The binder covered a loop and an adjoining helix on a UspA domain-containing protein from Halomonadaceae, together with the short stretch of chain just beyond that helix. It was a 66-residue minibinder that met this surface with a helix and a small sheet. All structures and effects on binding described here were computed by a model, not measured at the bench.

Target sequence: MFKSLLVPIDGSEDSHIALNVACQLAAPVQGKLYLLNVRDPYPQLHDAELLSVEAAIKAASVETANREGRAILDAALDTLPSFPGYNGEFDLLVKQGSPARVIVSEAERLGVDAIVMGSRGVGQFKGLMIGSVSHKVTHVAKCRVICVHETPHQHATRATHEFVDVD

Starting binder: MIEVDEEKLEKFFKFEEKLEKKLKEDNKNFESQAEESDDSLKVRLEIKDKDGEEVGAFRFILEPEQ

Predicted starting complex, target first:
């Protein structure tokens, strides 16, 4: 059923839940999981970094961006329980660019069956039902998009917005 | 025409001078582009190695004087 899935991960709680769901979806056929972190291609240099050229060069480096992106992906993997149903390997991808654009582009390049992503990202207001990145991805992606967030305990009327299929 | 914080602009030019010197020691350079908008001056810098490959990048935003 799900032989390949793309899982965008930005360190948010919703992205970690999305990873867990993706593992469950891939388990029946031991599908391949691509974990993707998207970095800002031009990180902003802060006033403190103007005081040290060495610190600025390090903070701006491609090596630092890749290391930070990898750390986010590794931290997400550390949140997974010992789930006995999935034994596949994770392909870790760190890319630079606009998140929605990169997510859609990578999904097409890899030919994934679906994108499994959080409804909100890091820093998104908790009252927001869907974040700007997931909103853009669901409207332009050519494959299925599965959006995940915390299940409401007391409001069954919200169940329909927990899962979005763009097809 | 945008008027930026002159003290911050001077700090950035001094930083850029030091950046150039440091990168030359490592056989690197940088390329910069400045874009003026109604409310800011934005500078994008790309650091290149000796082979011309990008090894880093950042942006710096200069805002109008307060």
């Amino acid at each position: 059923m799900f032989k390949s899935l793309l899982v965008p991960i930005d360190g948010s709680e919703d992205s970690h839940i999305a990873l867990n769901v993706a593992c469950q979806l891939a388990a029946p056929v031991q599908g391949k999981l691509y974990l993707l972190n998207v970095r800002d291609p031009y990180p902003q240099l802060h006033d403190a970094e103007l005081l040290s050229v060495e610190a600025a060069i390090k903070a701006a480096s491609v090596e630092t961006a890749n290391r930070e992106g990898r750390a986010i992906l590794d931290a997400a993997l550390d949140t997974l329980p010992s789930f006995p149903g999935y034994n596949g390997e994770f392909d870790l991808l760190v890319k630079q660019g606009s998140p929605a654009r990169v997510i859609v582009s990578e999904a097409e390049r890899l030919g994934v069956d679906a994108i499994v992503m959080g409804s909100r990202g890091v820093g998104q207001f908790k009252g927001l039902m869907i974040g700007s990145v997931s909103h853009k991805v669901t409207h332009v992606a050519k494959c299925r998009v599965i959006c995940v967030h915390e299940t409401p305990h007391q409001h069954a009327t919200r169940a329909t917005h927990e899962f979005v299929d763009v097809d | 025409m945008i008027e930026v914080d002159e003290e911050k602009l001077e700090k950035f030019f001094k930083f850029e001078e030091k950046l150039e010197k440091k990168l030359k020691e490592d056989n690197k350079n940088f390329e910069s582009q400045a874009e003026e908008s109604d409310d800011s001056l934005k500078v994008r810098l790309e650091i290149k190695d000796k082979d011309g490959e990008e090894v880093g990048a950042f942006r710096f935003i200069l805002e109008p004087e307060q």

The binder's third strand made backbone hydrogen bonds through V55, A57 and R59, reaching target V62, A60, and P43 and L45, respectively. Its helix laid F15, L19 and K22 against the target helix, while binder R44, E46, A57 and R59 surrounded target Y42. Each candidate was built on the best design so far, the template.

## Candidate 1: K8R/K18R

The predicted effect of K8R/K18R on affinity was beneficial, and this became the template. On the binder helix, R8 kept the salt bridge to target D47. Where K18 had only grazed target V53, R18 hydrogen-bonded to the backbone of target L50. Arginine's longer reach plausibly helped, though neither substitution was tested alone.

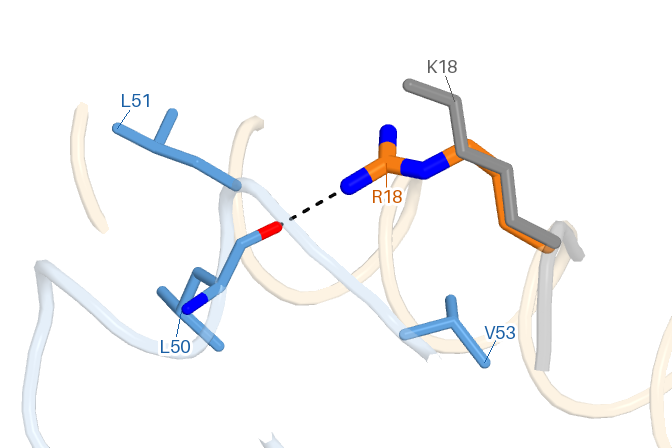
K18R beside target L50, L51 and V53, with the old side chain gray, the new one orange and target residues blue. Dashes in these pictures mark polar contacts in a single prediction; some don't hold up in repeat predictions, and the text doesn't count them.

## Candidate 2: A57Y/R59Q

Put simply, A57Y/R59Q was predicted to make the binder stick far less tightly, and it could not be placed reliably. In the template, both third-strand residues lay against target Y42, and R59 formed a salt bridge with target D40. Tyrosine may have crowded the backbone pairing, while glutamine gave up the charge.

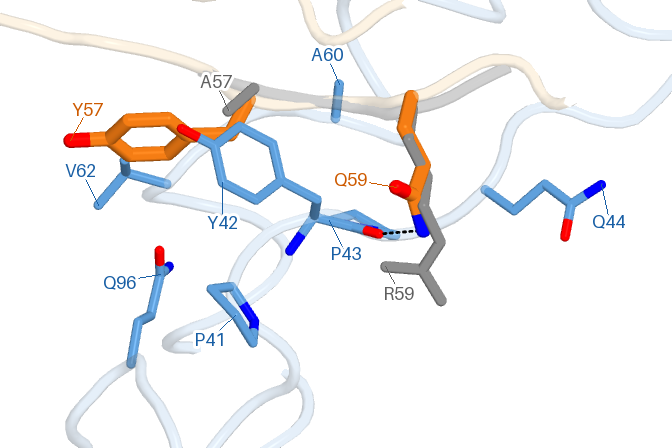
A57Y and R59Q with target P41, Y42, P43, Q44, A60, V62 and Q96.

## Candidate 3: R44P/E46R

The model said R44P/E46R weakened the interface, so the template stayed. Both second-strand positions still touched target Y42, and R46 hydrogen-bonded to it as E46 had. Binder I61 also gained contact with target Q44. These contacts did not explain the loss, although proline generally suits strands poorly.

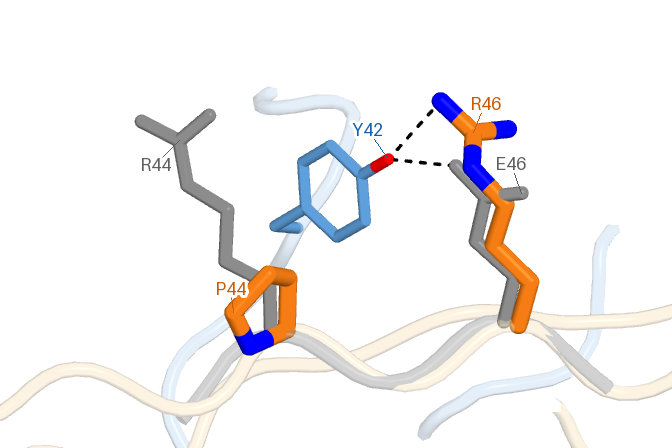
R44P and E46R beside target Y42.

## Candidate 4: R8Y/E46K

Predicted binding by the R8Y/E46K variant trailed that of the template. Y8 replaced the salt bridge to target D47 with a hydrogen bond, and K46 lost the hydrogen bond to target Y42, scarcely reaching it. Binder L23 and I61 picked up target I57 and Q44, but binder F15 left target L45. A positive charge near binder R44 and R59 may have been unwelcome.

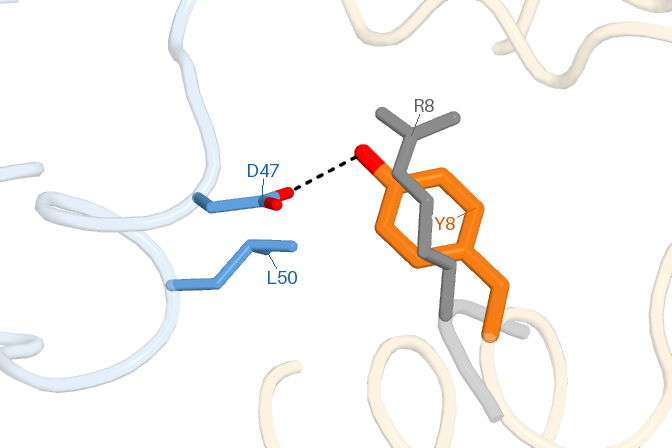
R8Y beside target D47 and L50.

## Candidate 5: K22F/F58W

The computed outcome of K22F/F58W was a greatly destabilized complex, with no dependable binding mode. Binder K22 had rested on target V53, and F58, on the third strand, against target L45 and A60. Either larger side chain might have overfilled its space.

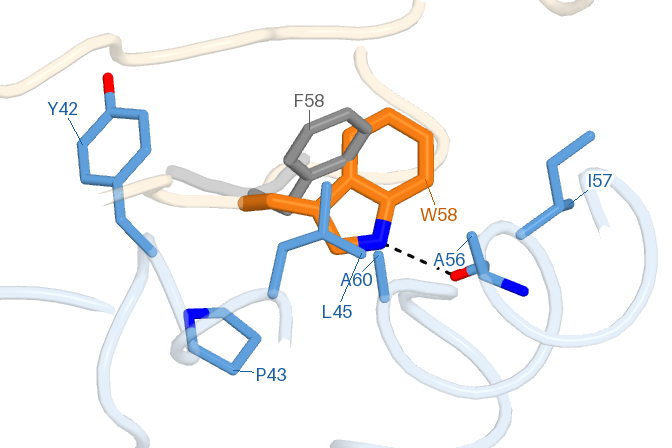
F58W among target Y42, P43, L45, A56, I57 and A60.

## Candidate 6: K22L/A57S

Our model estimated that K22L/A57S sharply diminished binding, leaving the binder's placement uncertain. K22 had covered target V53, while A57 had nestled against target Y42. Serine may have been too polar there. Both candidates lacking K22 fared badly, but each carried a second suspect.

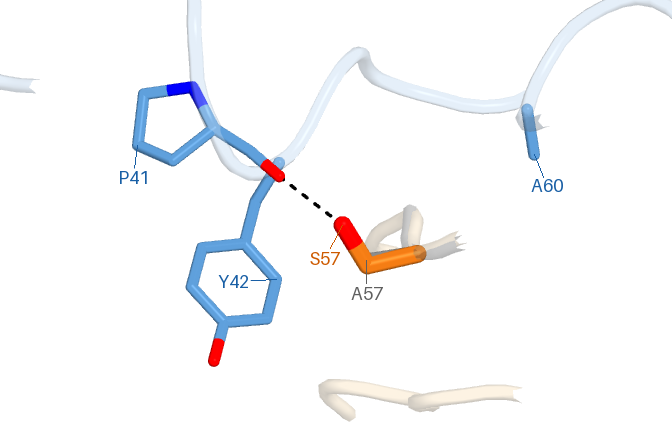
A57S with target P41, Y42 and A60.

## Candidate 7: L45A/L62F

The expected effect of binder L45A/L62F on affinity was favorable, and both substitutions were carried forward. Binder position 45, on the second strand, only brushed target Y42 before and after, and position 62, on the third, made no lasting contact. Elsewhere, binder F12, L23 and F60 gained packing against target L50, I57 and H46, respectively. Repacking within the binder may have seated it better.

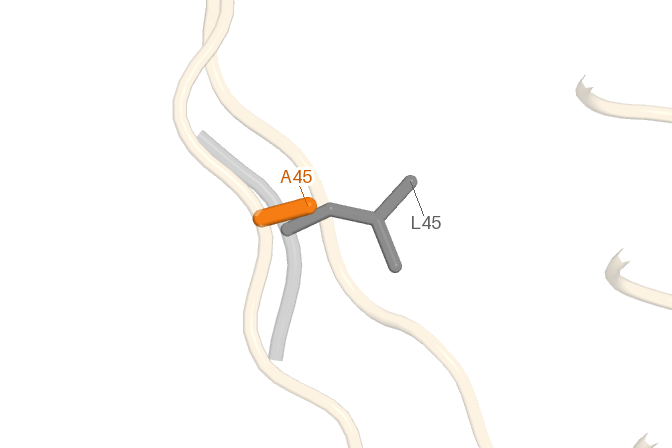
Binder L45A, with no target residue near enough to draw.

## Candidate 8: F58H/F60I

In short, F58H/F60I was predicted to loosen the binder's hold greatly, and no trustworthy arrangement emerged. Binder F58 had packed against target L45 and A60, and F60 against target L45, H46, D47 and L50. A polar histidine and a smaller, branched isoleucine probably covered this largely hydrophobic patch poorly.

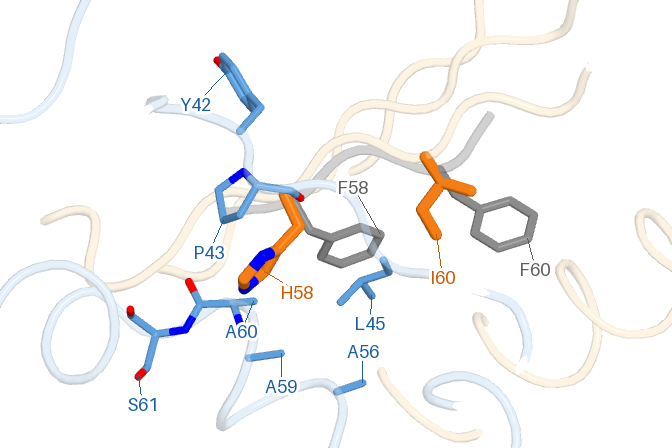
F58H and F60I laid onto the earlier design's pose, near target residues including L45, A56 and A60.

## Candidate 9: L23F/E46D

According to the model, L23F/E46D severely weakened the interface, and the binder found no convincing position. L23, on the binder helix, had touched target I57, and E46 had hydrogen-bonded to target Y42. The bulkier ring might have pushed the helices apart, or the shorter acid might have fitted less well.

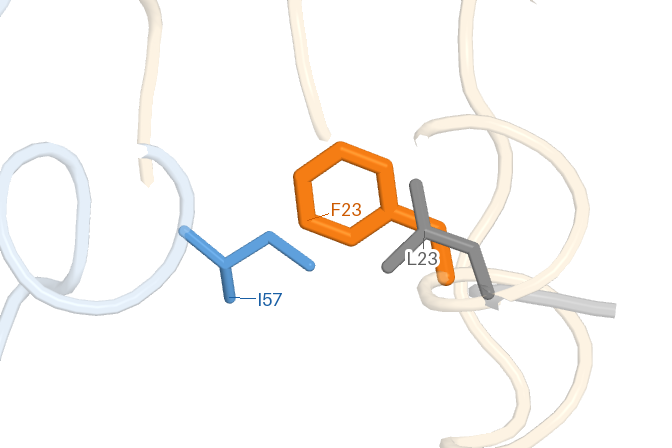
L23F beside target I57.

## Candidate 10: E46D/R59F

Modelled binding by E46D/R59F fell short of the template's. D46 kept the hydrogen bond to target Y42, so aspartate could reach it. F59 retained the backbone pairing and lay along target Y42, P43 and Q44, but lost arginine's salt bridge to D40 and its hydrogen bond to the Y42 backbone. Binder I61 also left target Q44. Packing apparently could not replace those polar interactions, though D46 may have shared the blame.

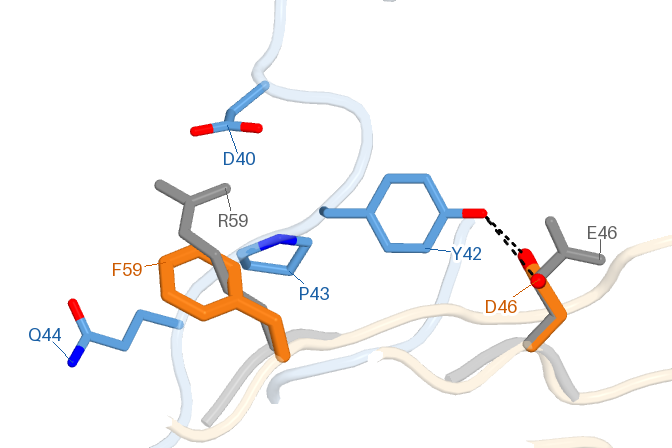
E46D and R59F with target D40, Y42, P43 and Q44.

## Candidate 11: A34E/P64A

The predicted outcome of A34E/P64A was a more stable complex, making this the new template. Neither binder position, 34 on the first strand or 64 in the terminal loop, touched the target consistently before or after. The contacts offered no explanation for the gain.

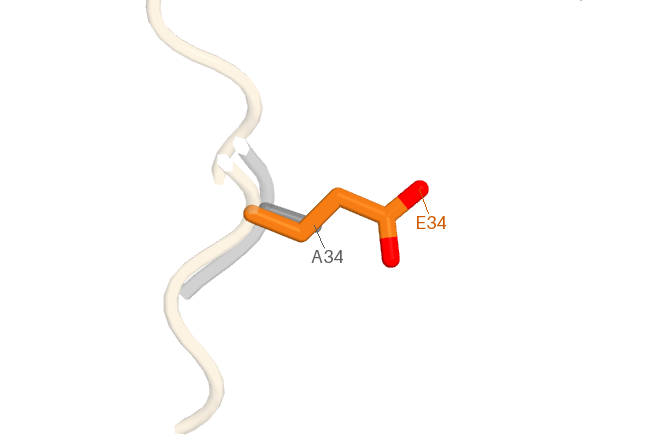
A34E, with no target residue close enough to show.

## Candidate 12: E10R/E63P

Our model estimated that E10R/E63P left binding about the same, and the template was retained. Position 10 on the binder helix and position 63 late in the third strand lacked steady target contacts in either form, which may be why a charge reversal and a proline were tolerated.

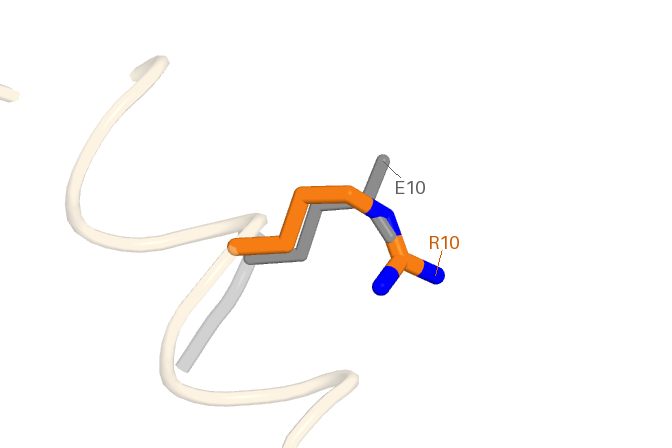
E10R, with no target residue within drawing range.

## Candidate 13: F15R/F60Y

The computed effect of F15R/F60Y on affinity was strongly detrimental, with no reliable structure for the complex. Binder F15 had sat among target L45, L50, V53 and A56, sharing the leucines with binder F60. Burying a charge there would probably be costly, and tyrosine's hydroxyl may have lacked room or a partner.

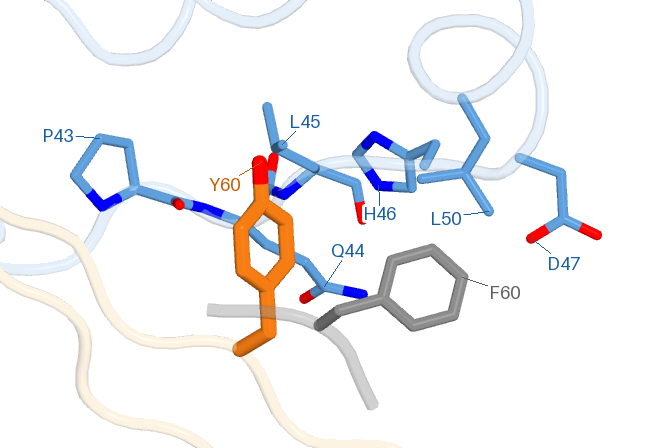
F60Y laid onto the earlier design's pose, beside target P43 through D47 and L50.

## Candidate 14: F58I/R59E

Put plainly, F58I/R59E was expected to make the binder stick much less tightly, and its position was left unresolved. Isoleucine removed the ring that had covered target L45 and A60. Glutamate put a negative charge where R59 had paired with target D40, presumably turning attraction into repulsion.

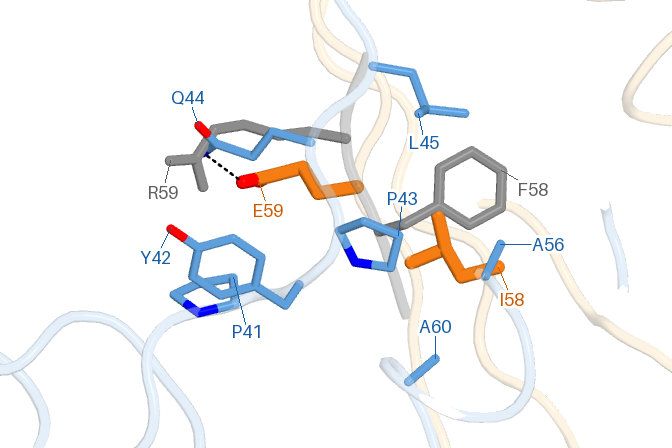
F58I and R59E with target P41 through L45, A56 and A60.

## Candidate 15: K11R/E20R

The model indicated that K11R/E20R left the interface about as strong as before, so neither was kept. On the binder helix, R11 formed a salt bridge to target D47 that K11 had not, while position 20 stayed uninvolved. With binder R8 already engaging D47, another arginine perhaps added little.

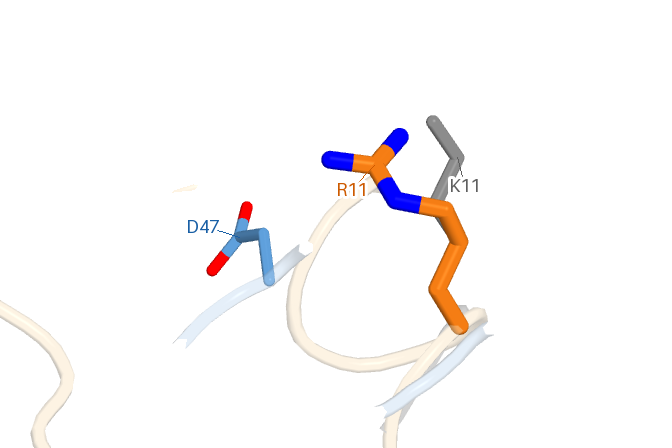
K11R beside target D47.

## Candidate 16: R8L/E46S

Predicted binding by R8L/E46S resembled that of the template, which stayed in place. L8 gave up the salt bridge and merely skimmed target D47 and L50, S46 lost the hydrogen bond to target Y42, and binder F60 slipped off D47. Those polar contacts therefore seemed dispensable, at least in this combination.

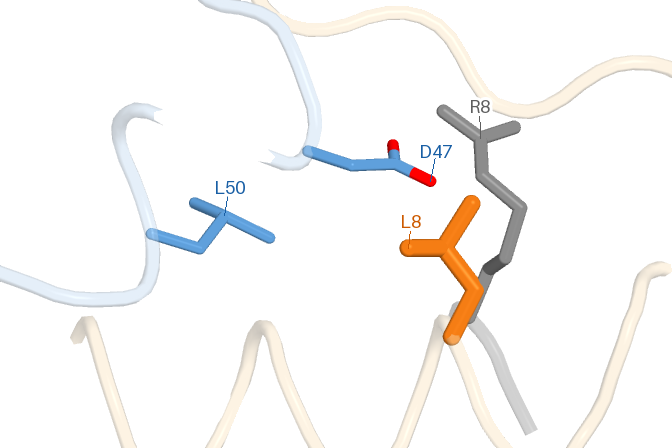
R8L beside target D47 and L50.

## What the target wanted

Candidate 11 was the best overall, carrying K8R/K18R/A34E/L45A/L62F/P64A. Its predicted binding was far better than the starting binder's, and its interface was modelled with confidence.

Final binder: MIEVDEERLEKFFKFEERLEKKLKEDNKNFESQEEESDDSLKVRAEIKDKDGEEVGAFRFIFEAEQ

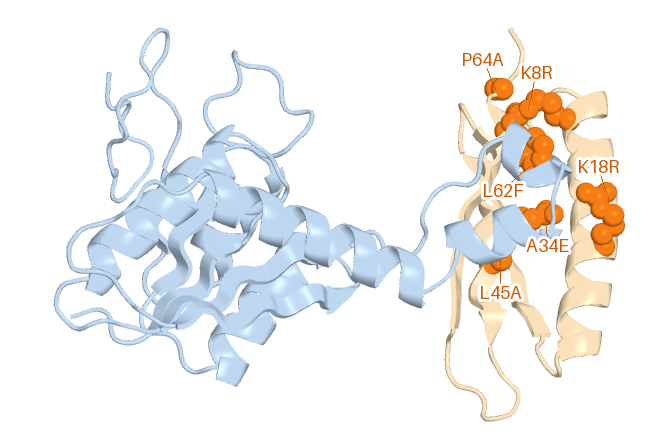
The whole final complex, with the target pale blue, the binder pale orange and side chains that differ from the start as orange spheres.

The predictions favored phenylalanines at binder positions 15, 58 and 60 over the hydrophobic patch around target L45 and L50, flanked by binder F12, L19, K22 and L23 along the target helix. They also favored backbone pairing through the third strand, with a small alanine at 57 and an arginine at 59 to reach target D40. Arginine at binder position 18 accompanied a gain, as did substitutions with little or no target contact.

Binder positions 8 and 46 were more forgiving, accepting leucine and serine together, although both candidates with a positive residue at 46 fared worse. Because substitutions came in pairs, the individual preferences remained inferences. On that evidence, the predictions argued against adding polarity to the phenylalanine cluster, enlarging side chains that already packed snugly, or removing the positive charge at binder position 59.